User: The target is the bacterial enamine deaminase RidA.

Target sequence: MKIISTPNAPTPAGHYSQAIVYGGVVYVSGMLGIDPEHPDADPGGAGRQTRQALANVAAVLEEAGADLNCIVRMTVFVSGHELWGEVNAAYAEVMGDHRPARAIVPVQSFRPPYLVEIVATATLGN

Starting minibinder sequence: GRRRRRGRHLTPEEIALSDEIDALYRRMPELNAREPNAGKQEDYRQIAAGERRPDEVGGTPEHVARQAALYREIMERQERLQELYHQ

The two are predicted to dock like this:
Amino acid sequence: MKIISTPNAPTPAGHYSQAIVYGGVVYVSGMLGIDPEHPDADPGGAGRQTRQALANVAAVLEEAGADLNCIVRMTVFVSGHELWGEVNAAYAEVMGDHRPARAIVPVQSFRPPYLVEIVATATLGN
Amino acid sequence: GRRRRRGRHLTPEEIALSDEIDALYRRMPELNAREPNAGKQEDYRQIAAGERRPDEVGGTPEHVARQAALYREIMERQERLQELYHQ
């Protein structure tokens, strides 16, 4: 079991790792749209937060020897159904042609001002 | 090697483009709510992409054209962001 830690993604704010590598699989913790260089800055709207959250996932995957194209499962939590379209559009522009197994899940709320959280599972050896 | 240097933070240009897109996504439903029998955001995306005719969507022709133009502004900025992501 390998614990992933990189300064290019947000420092864990609780009892968890950024990711765990086990059995050729990378399990990435939920990523908010926090800019790791400016963690107290306003994270902007849902689109910007989606782009930053995916950048944080990508940073963790890079440290594990993977990238966004290695993702097989993606769960995107959004704070309200009305955000689905904007989040989906930002997600699609970042992911390009890669289409992992995905769910976008509306939830009631995150700690303010966050609107989006992304959980990813990737495989090594692409 | 296999490692990519893609886990970087958003640049000032990416932040500015993101904020402009977010503002457009907020502006479109505000304007749409004022129009009787208005279409939906997906209708305006389809018109902006050339996949649907404006006369197939509710509201005045002026309103439909305005919404499609706003969505084209979103698409232009998304294309720029995609270019930046794939440099």

Model: All structures and binding effects discussed here are predictions, not measurements.

User: True or false: G7N would cost the binder some of its binding.

Model: False; predicted binding stays about the same. With either glycine or asparagine at this loop position, the binder has no reliable placement on the target. The starting design remains the parent sequence, on which changes are made.

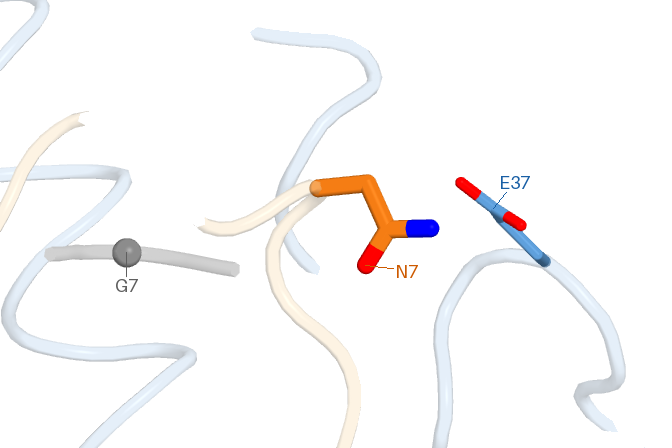
G7N near target E37, with the old binder overlaid on the new pose, the old residue gray, the new one orange and target residues blue. Each close-up shows one of several predicted models, with close polar atoms joined by dashes; only those that persist from model to model count as bonds in the text.

User: Can R3N, R8W, I21W and D22Q together be regarded as beneficial?

Model: No, they are predicted to be detrimental. The binder's loop and helix 1 each gain a bulky tryptophan and lose charge, but the pose is too uncertain to show which change hurts.

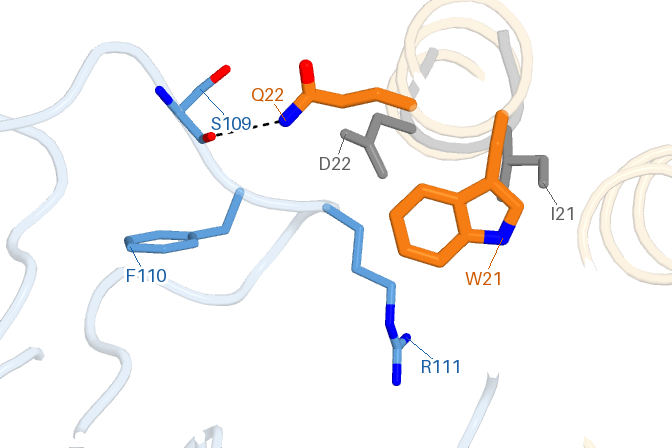
D22Q and I21W near target S109, F110 and R111, with the binders overlaid.

User: Does R2L lose or gain affinity relative to the parent sequence?

Model: Neither; expected affinity is roughly unchanged. Trading a charged loop residue for a hydrophobic one leaves the binding site unresolved, and the change is not kept.

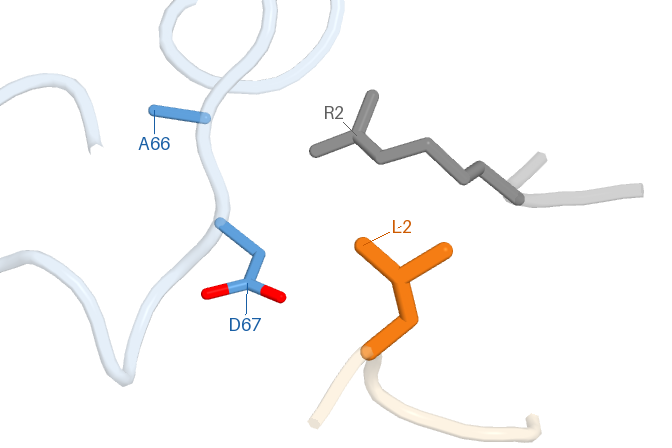
R2L near target A66 and D67, with the binders overlaid.

User: Does D22A enhance binding?

Model: No, it reduces predicted binding. Alanine removes a carboxylate from helix 1, though neither design offers dependable contacts to explain the loss.

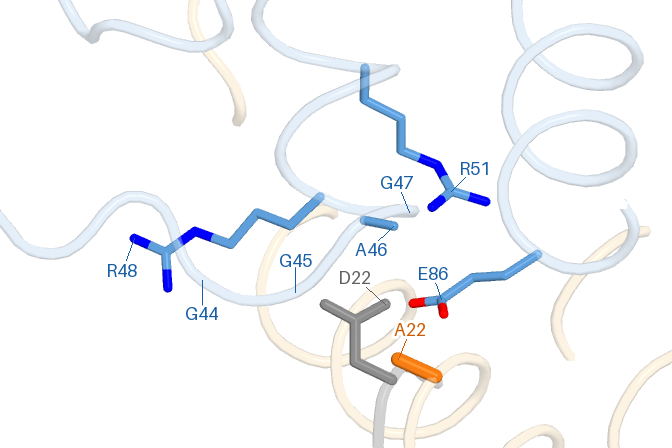
D22A beside target G45, G47, R48, R51 and E86.

User: True or false: L10A, D22E, L81V and Y85N would cost some binding.

Model: True, the modelled binding is weaker. Binder L10 in the loop and L81 and Y85 in helix 3 shrink, while the acid in helix 1 lengthens. Without a settled pose, the cause is unclear.

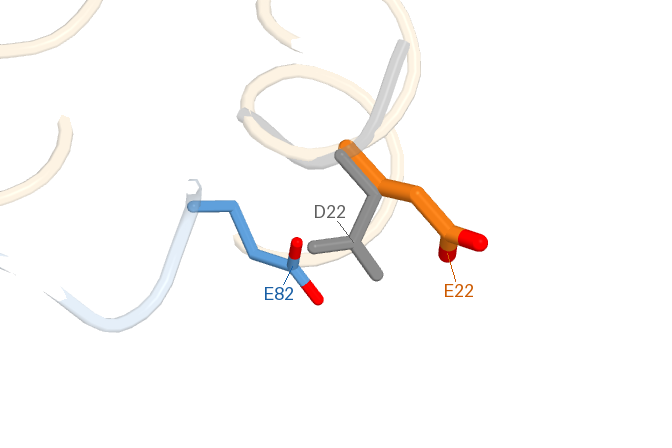
D22E near target E82, with the binders overlaid.

User: Can R2E, R3L, R6H and I15V be considered helpful for engaging the target?

Model: No, the prediction worsens. The binder loses three loop arginines and a methyl group in helix 1, and its placement remains uncertain.

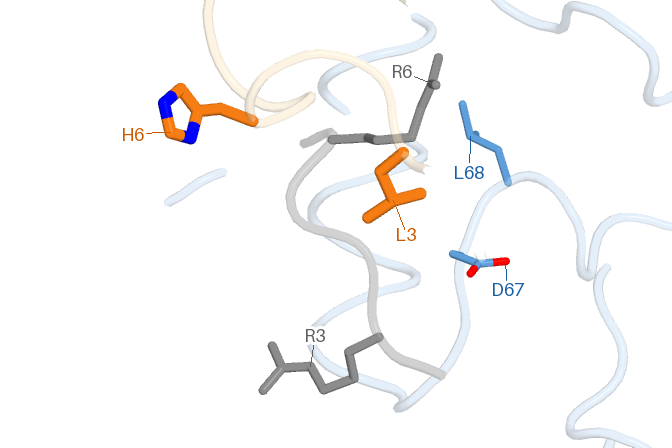
R3L and R6H near target D67 and L68, with the binders overlaid.

User: Tell me whether Y25K loses or gains affinity.

Model: It loses predicted affinity. A flexible, positive side chain replaces an aromatic ring in helix 1. The ring may be useful, but there are no trustworthy contacts to compare.

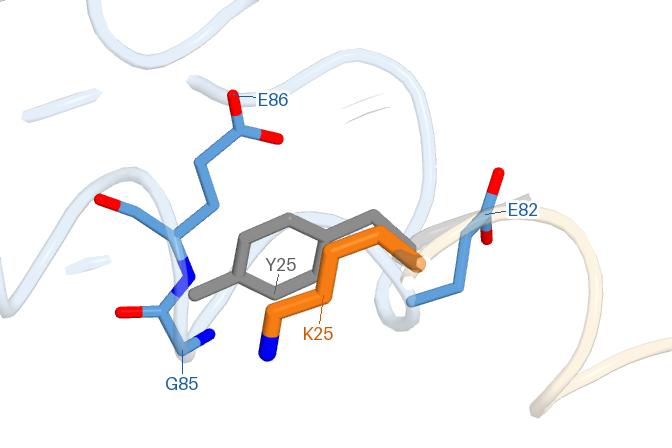
Y25K near target E82, G85 and E86, with the binders overlaid.

User: Does the design with R2S, R3M, R4E and D22N bind better?

Model: No, computed binding falls. The loop sheds positive charge and helix 1 swaps an acid for an amide, with no defined interface to account for the result. The parent sequence is still the starting one.

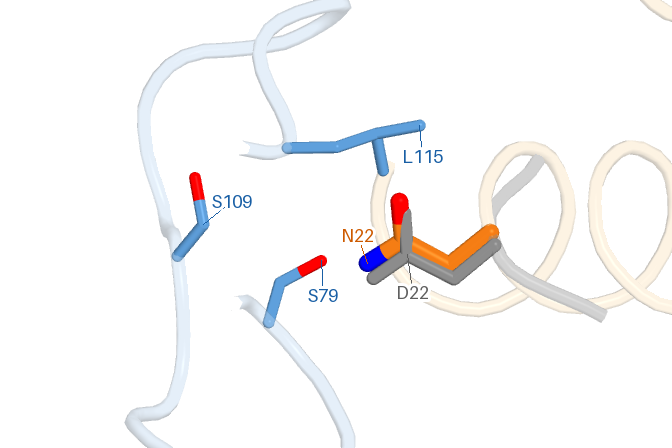
D22N near target S79, S109 and L115, with the binders overlaid.

User: True or false: R2A, R4P, Y25F and Q82R would weaken binding.

Model: False; predicted binding improves greatly, and this design becomes the parent sequence. The binder now takes a definite pose. Its F25, in helix 1, rests against target E86 and A89, and its R82, in helix 3, lies against target E93. Its loop residues A2 and P4 make no lasting contact. Phenylalanine lacks tyrosine's hydroxyl and may better suit the small nonpolar patch at target A89, but no change can be credited alone.

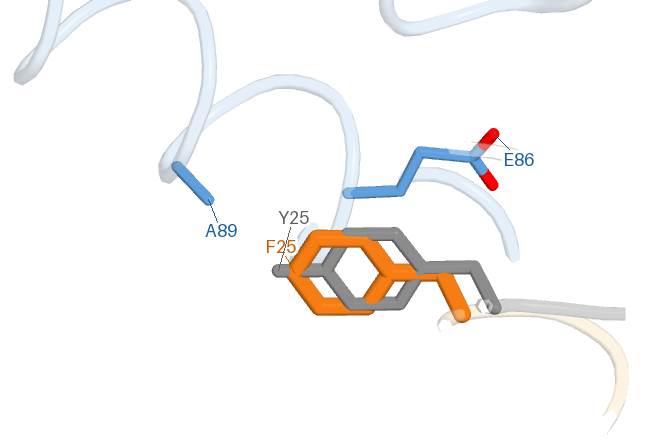
Y25F beside target E86 and A89.

User: Can I15L be regarded as beneficial?

Model: No, it is predicted to be strongly detrimental. Both side chains touch target R48 from helix 1, so that contact alone does not explain it. The binder shifts, its H9 leaving target D35 and E37 while its R6 gains hydrogen bonds to target N69 and the backbone of V94 and M95. Isoleucine's branching close to the backbone may help seat the helix.

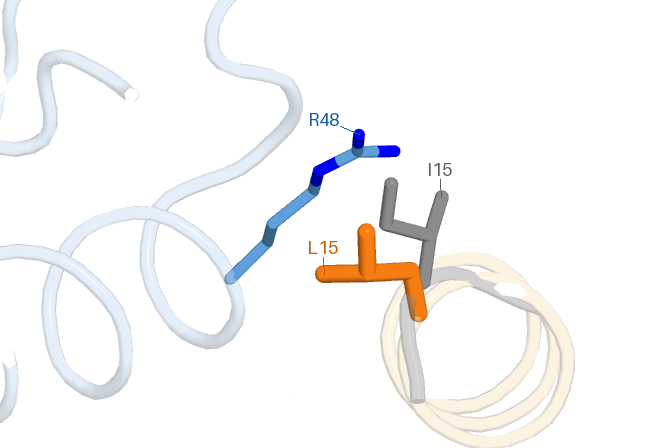
I15L beside target R48.

User: Does combining R8V, H9K, I15P and R82G lose or gain affinity?

Model: It loses expected affinity. In the parent sequence, R8 touches target N8 and hydrogen-bonds through its backbone to target Q52, H9 meets target D35 and E37, and I15 meets target R48. Their replacements hold none of these contacts, and binder G82 only grazes target E93. The pose moves, and new contacts from binder D22 and H86 apparently do not compensate. Proline and glycine may also destabilize the helices.

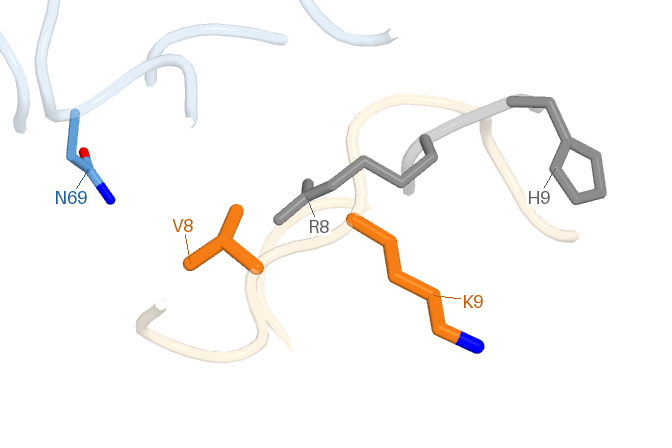
R8V and H9K near target N69, with the binders overlaid.

User: Does Q78R enhance binding?

Model: No, it sharply reduces predicted binding. Binder Q78, in helix 3, hydrogen-bonds to the backbone of target A89 and touches E93. Arginine trades that bond for a salt bridge with E93, and the pose shifts. Binder R26 gains a salt bridge with target E86, but binder L10 and Y85 lose their hydrogen bonds to target Q52 and E93, respectively. Glutamine's fit seems to matter more than added charge pairing.

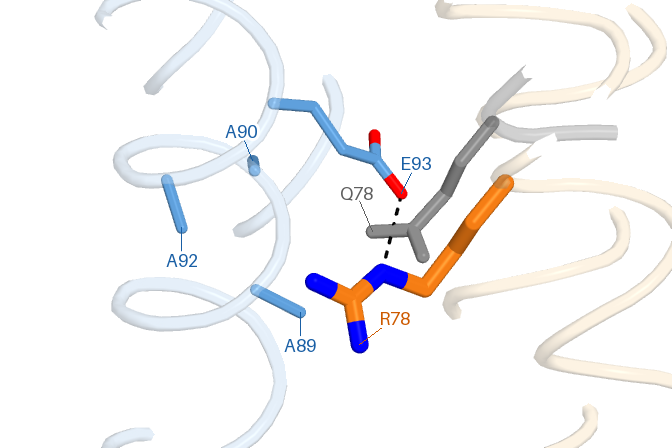
Q78R beside target A89, A90, A92 and E93.

User: True or false: T11S, I15A, F25Y and Y85H would cost some binding.

Model: True, and the computed loss is large. The binder no longer has a reliable pose. Its loop residue T11 has no steady contact to lose, whereas I15 meets target R48, F25 meets target E86 and A89, and Y85 meets target E93 and V94. Those three changes are the likelier causes, though their effects cannot be separated.

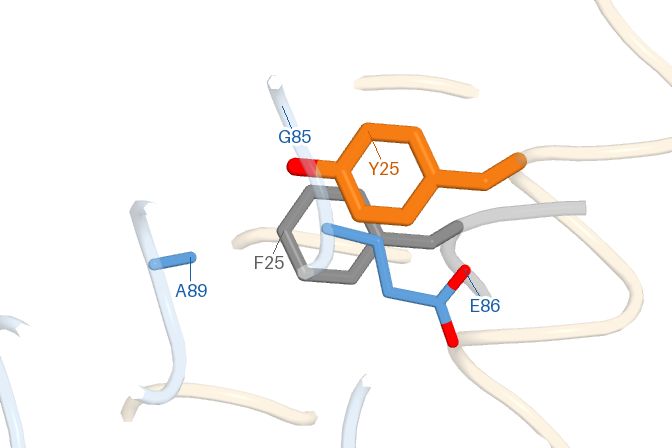
F25Y beside target G85, E86 and A89.

User: Can D22Q alone be considered helpful?

Model: No, it is predicted to be very harmful. Binder D22 nestles against target G45 and G47 and hydrogen-bonds to the backbone of G47 and R48; with glutamine, the pose becomes uncertain. Backbone NH groups are exposed at the start of a helix, and a short, negative aspartate probably caps this target helix well, despite the like charge of target E86 nearby.

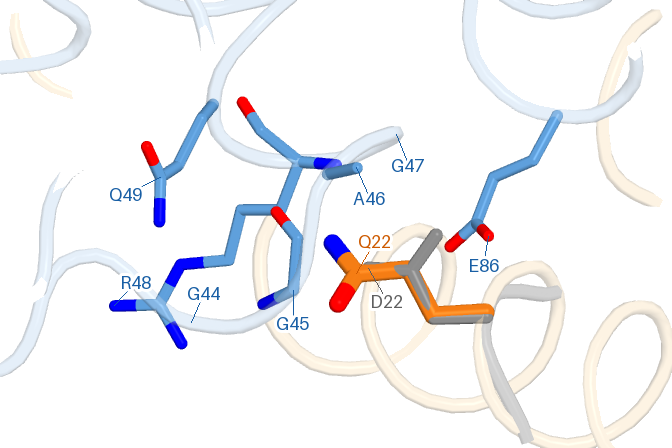
D22Q overlaid on the earlier pose, near target G45, G47, R48 and E86.

User: Tell me whether Y85K gains or loses affinity.

Model: It loses modelled affinity. From helix 3, tyrosine hydrogen-bonds to target E93 and lies across E93 and V94. Lysine scarcely reaches either, and binder H9 loses contact with target D35. An opposite charge near E93 appears to be a poor substitute for the ring and its hydroxyl.

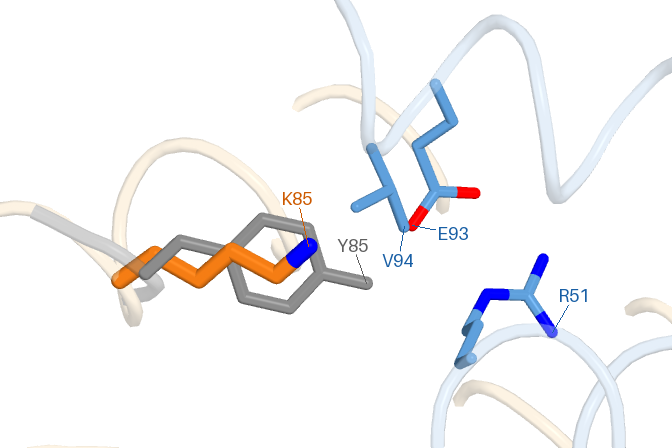
Y85K beside target R51, E93 and V94.

User: Does R82Q enhance binding?

Model: Yes, predicted binding rises greatly, and this becomes the parent sequence. The restored glutamine in helix 3 touches target E93 as arginine does, and adds a hydrogen bond to its backbone. In the binder's loop, P4 now meets target D67 and N69, and R5 meets target V94. As at binder position 78, an amide bonding to the backbone seems to suit this target helix better than arginine.

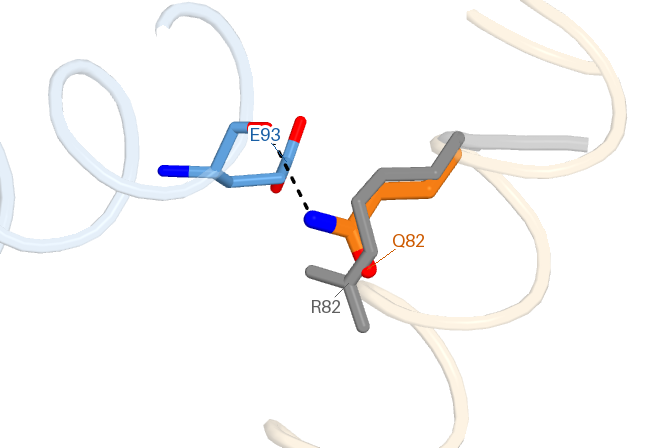
R82Q beside target E93.

User: True or false: R5M, D22L, L81I and Y85N would weaken binding.

Model: True, expected binding drops steeply. In the parent sequence, R5 touches target V94, D22 bonds to the backbone of target G47 and R48, L81 sits against target R51 and E93, and Y85 engages target E93 and V94. The new design has no dependable placement. Leucine's side chain cannot make aspartate's hydrogen bonds, which may contribute, but the other changes could matter too.

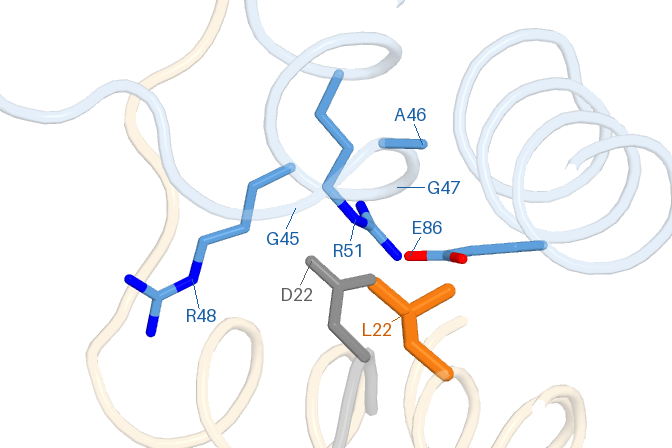
D22L beside target G45, G47, R48, R51 and E86.

User: Which design ranks best overall?

Model: The one produced by R82Q, which has a confidently modelled interface and far better predicted binding than the start. It differs from the start only by R2A, R4P and Y25F, so the gain belongs to that group.

Final sequence: GARPRRGRHLTPEEIALSDEIDALFRRMPELNAREPNAGKQEDYRQIAAGERRPDEVGGTPEHVARQAALYREIMERQERLQELYHQ

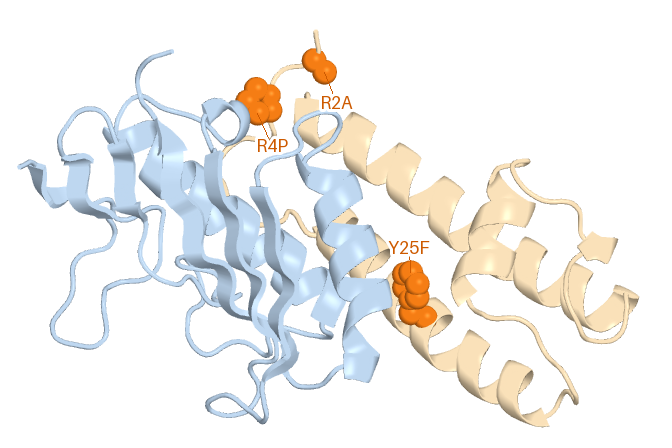
The final complex, with the target pale blue, the binder pale orange and side chains that differ from the start as orange spheres.

User: What does this target want from a binder?

Model: The predictions favor two helices gripping the region around target R48 and E93. On helix 1, they favor aspartate at 22 for the backbone of target G47 and R48, isoleucine at 15 against R48, and probably phenylalanine at 25 against target E86 and A89. Binder S18 hydrogen-bonds to target R51, and binder D19 pairs with target R48, although neither is varied.

On helix 3, they favor glutamines at 78 and 82 for the backbone of target A89 and E93, and tyrosine at 85 over E93 and V94, with binder L81 packed alongside. The binder's loop adds contacts through P4, R5, G7, H9 and L10.

They disfavor replacing binder D22, reshaping I15 even to leucine, or putting arginine at 78 or 82 or lysine at 85, however inviting the negative charge of target E93 looks.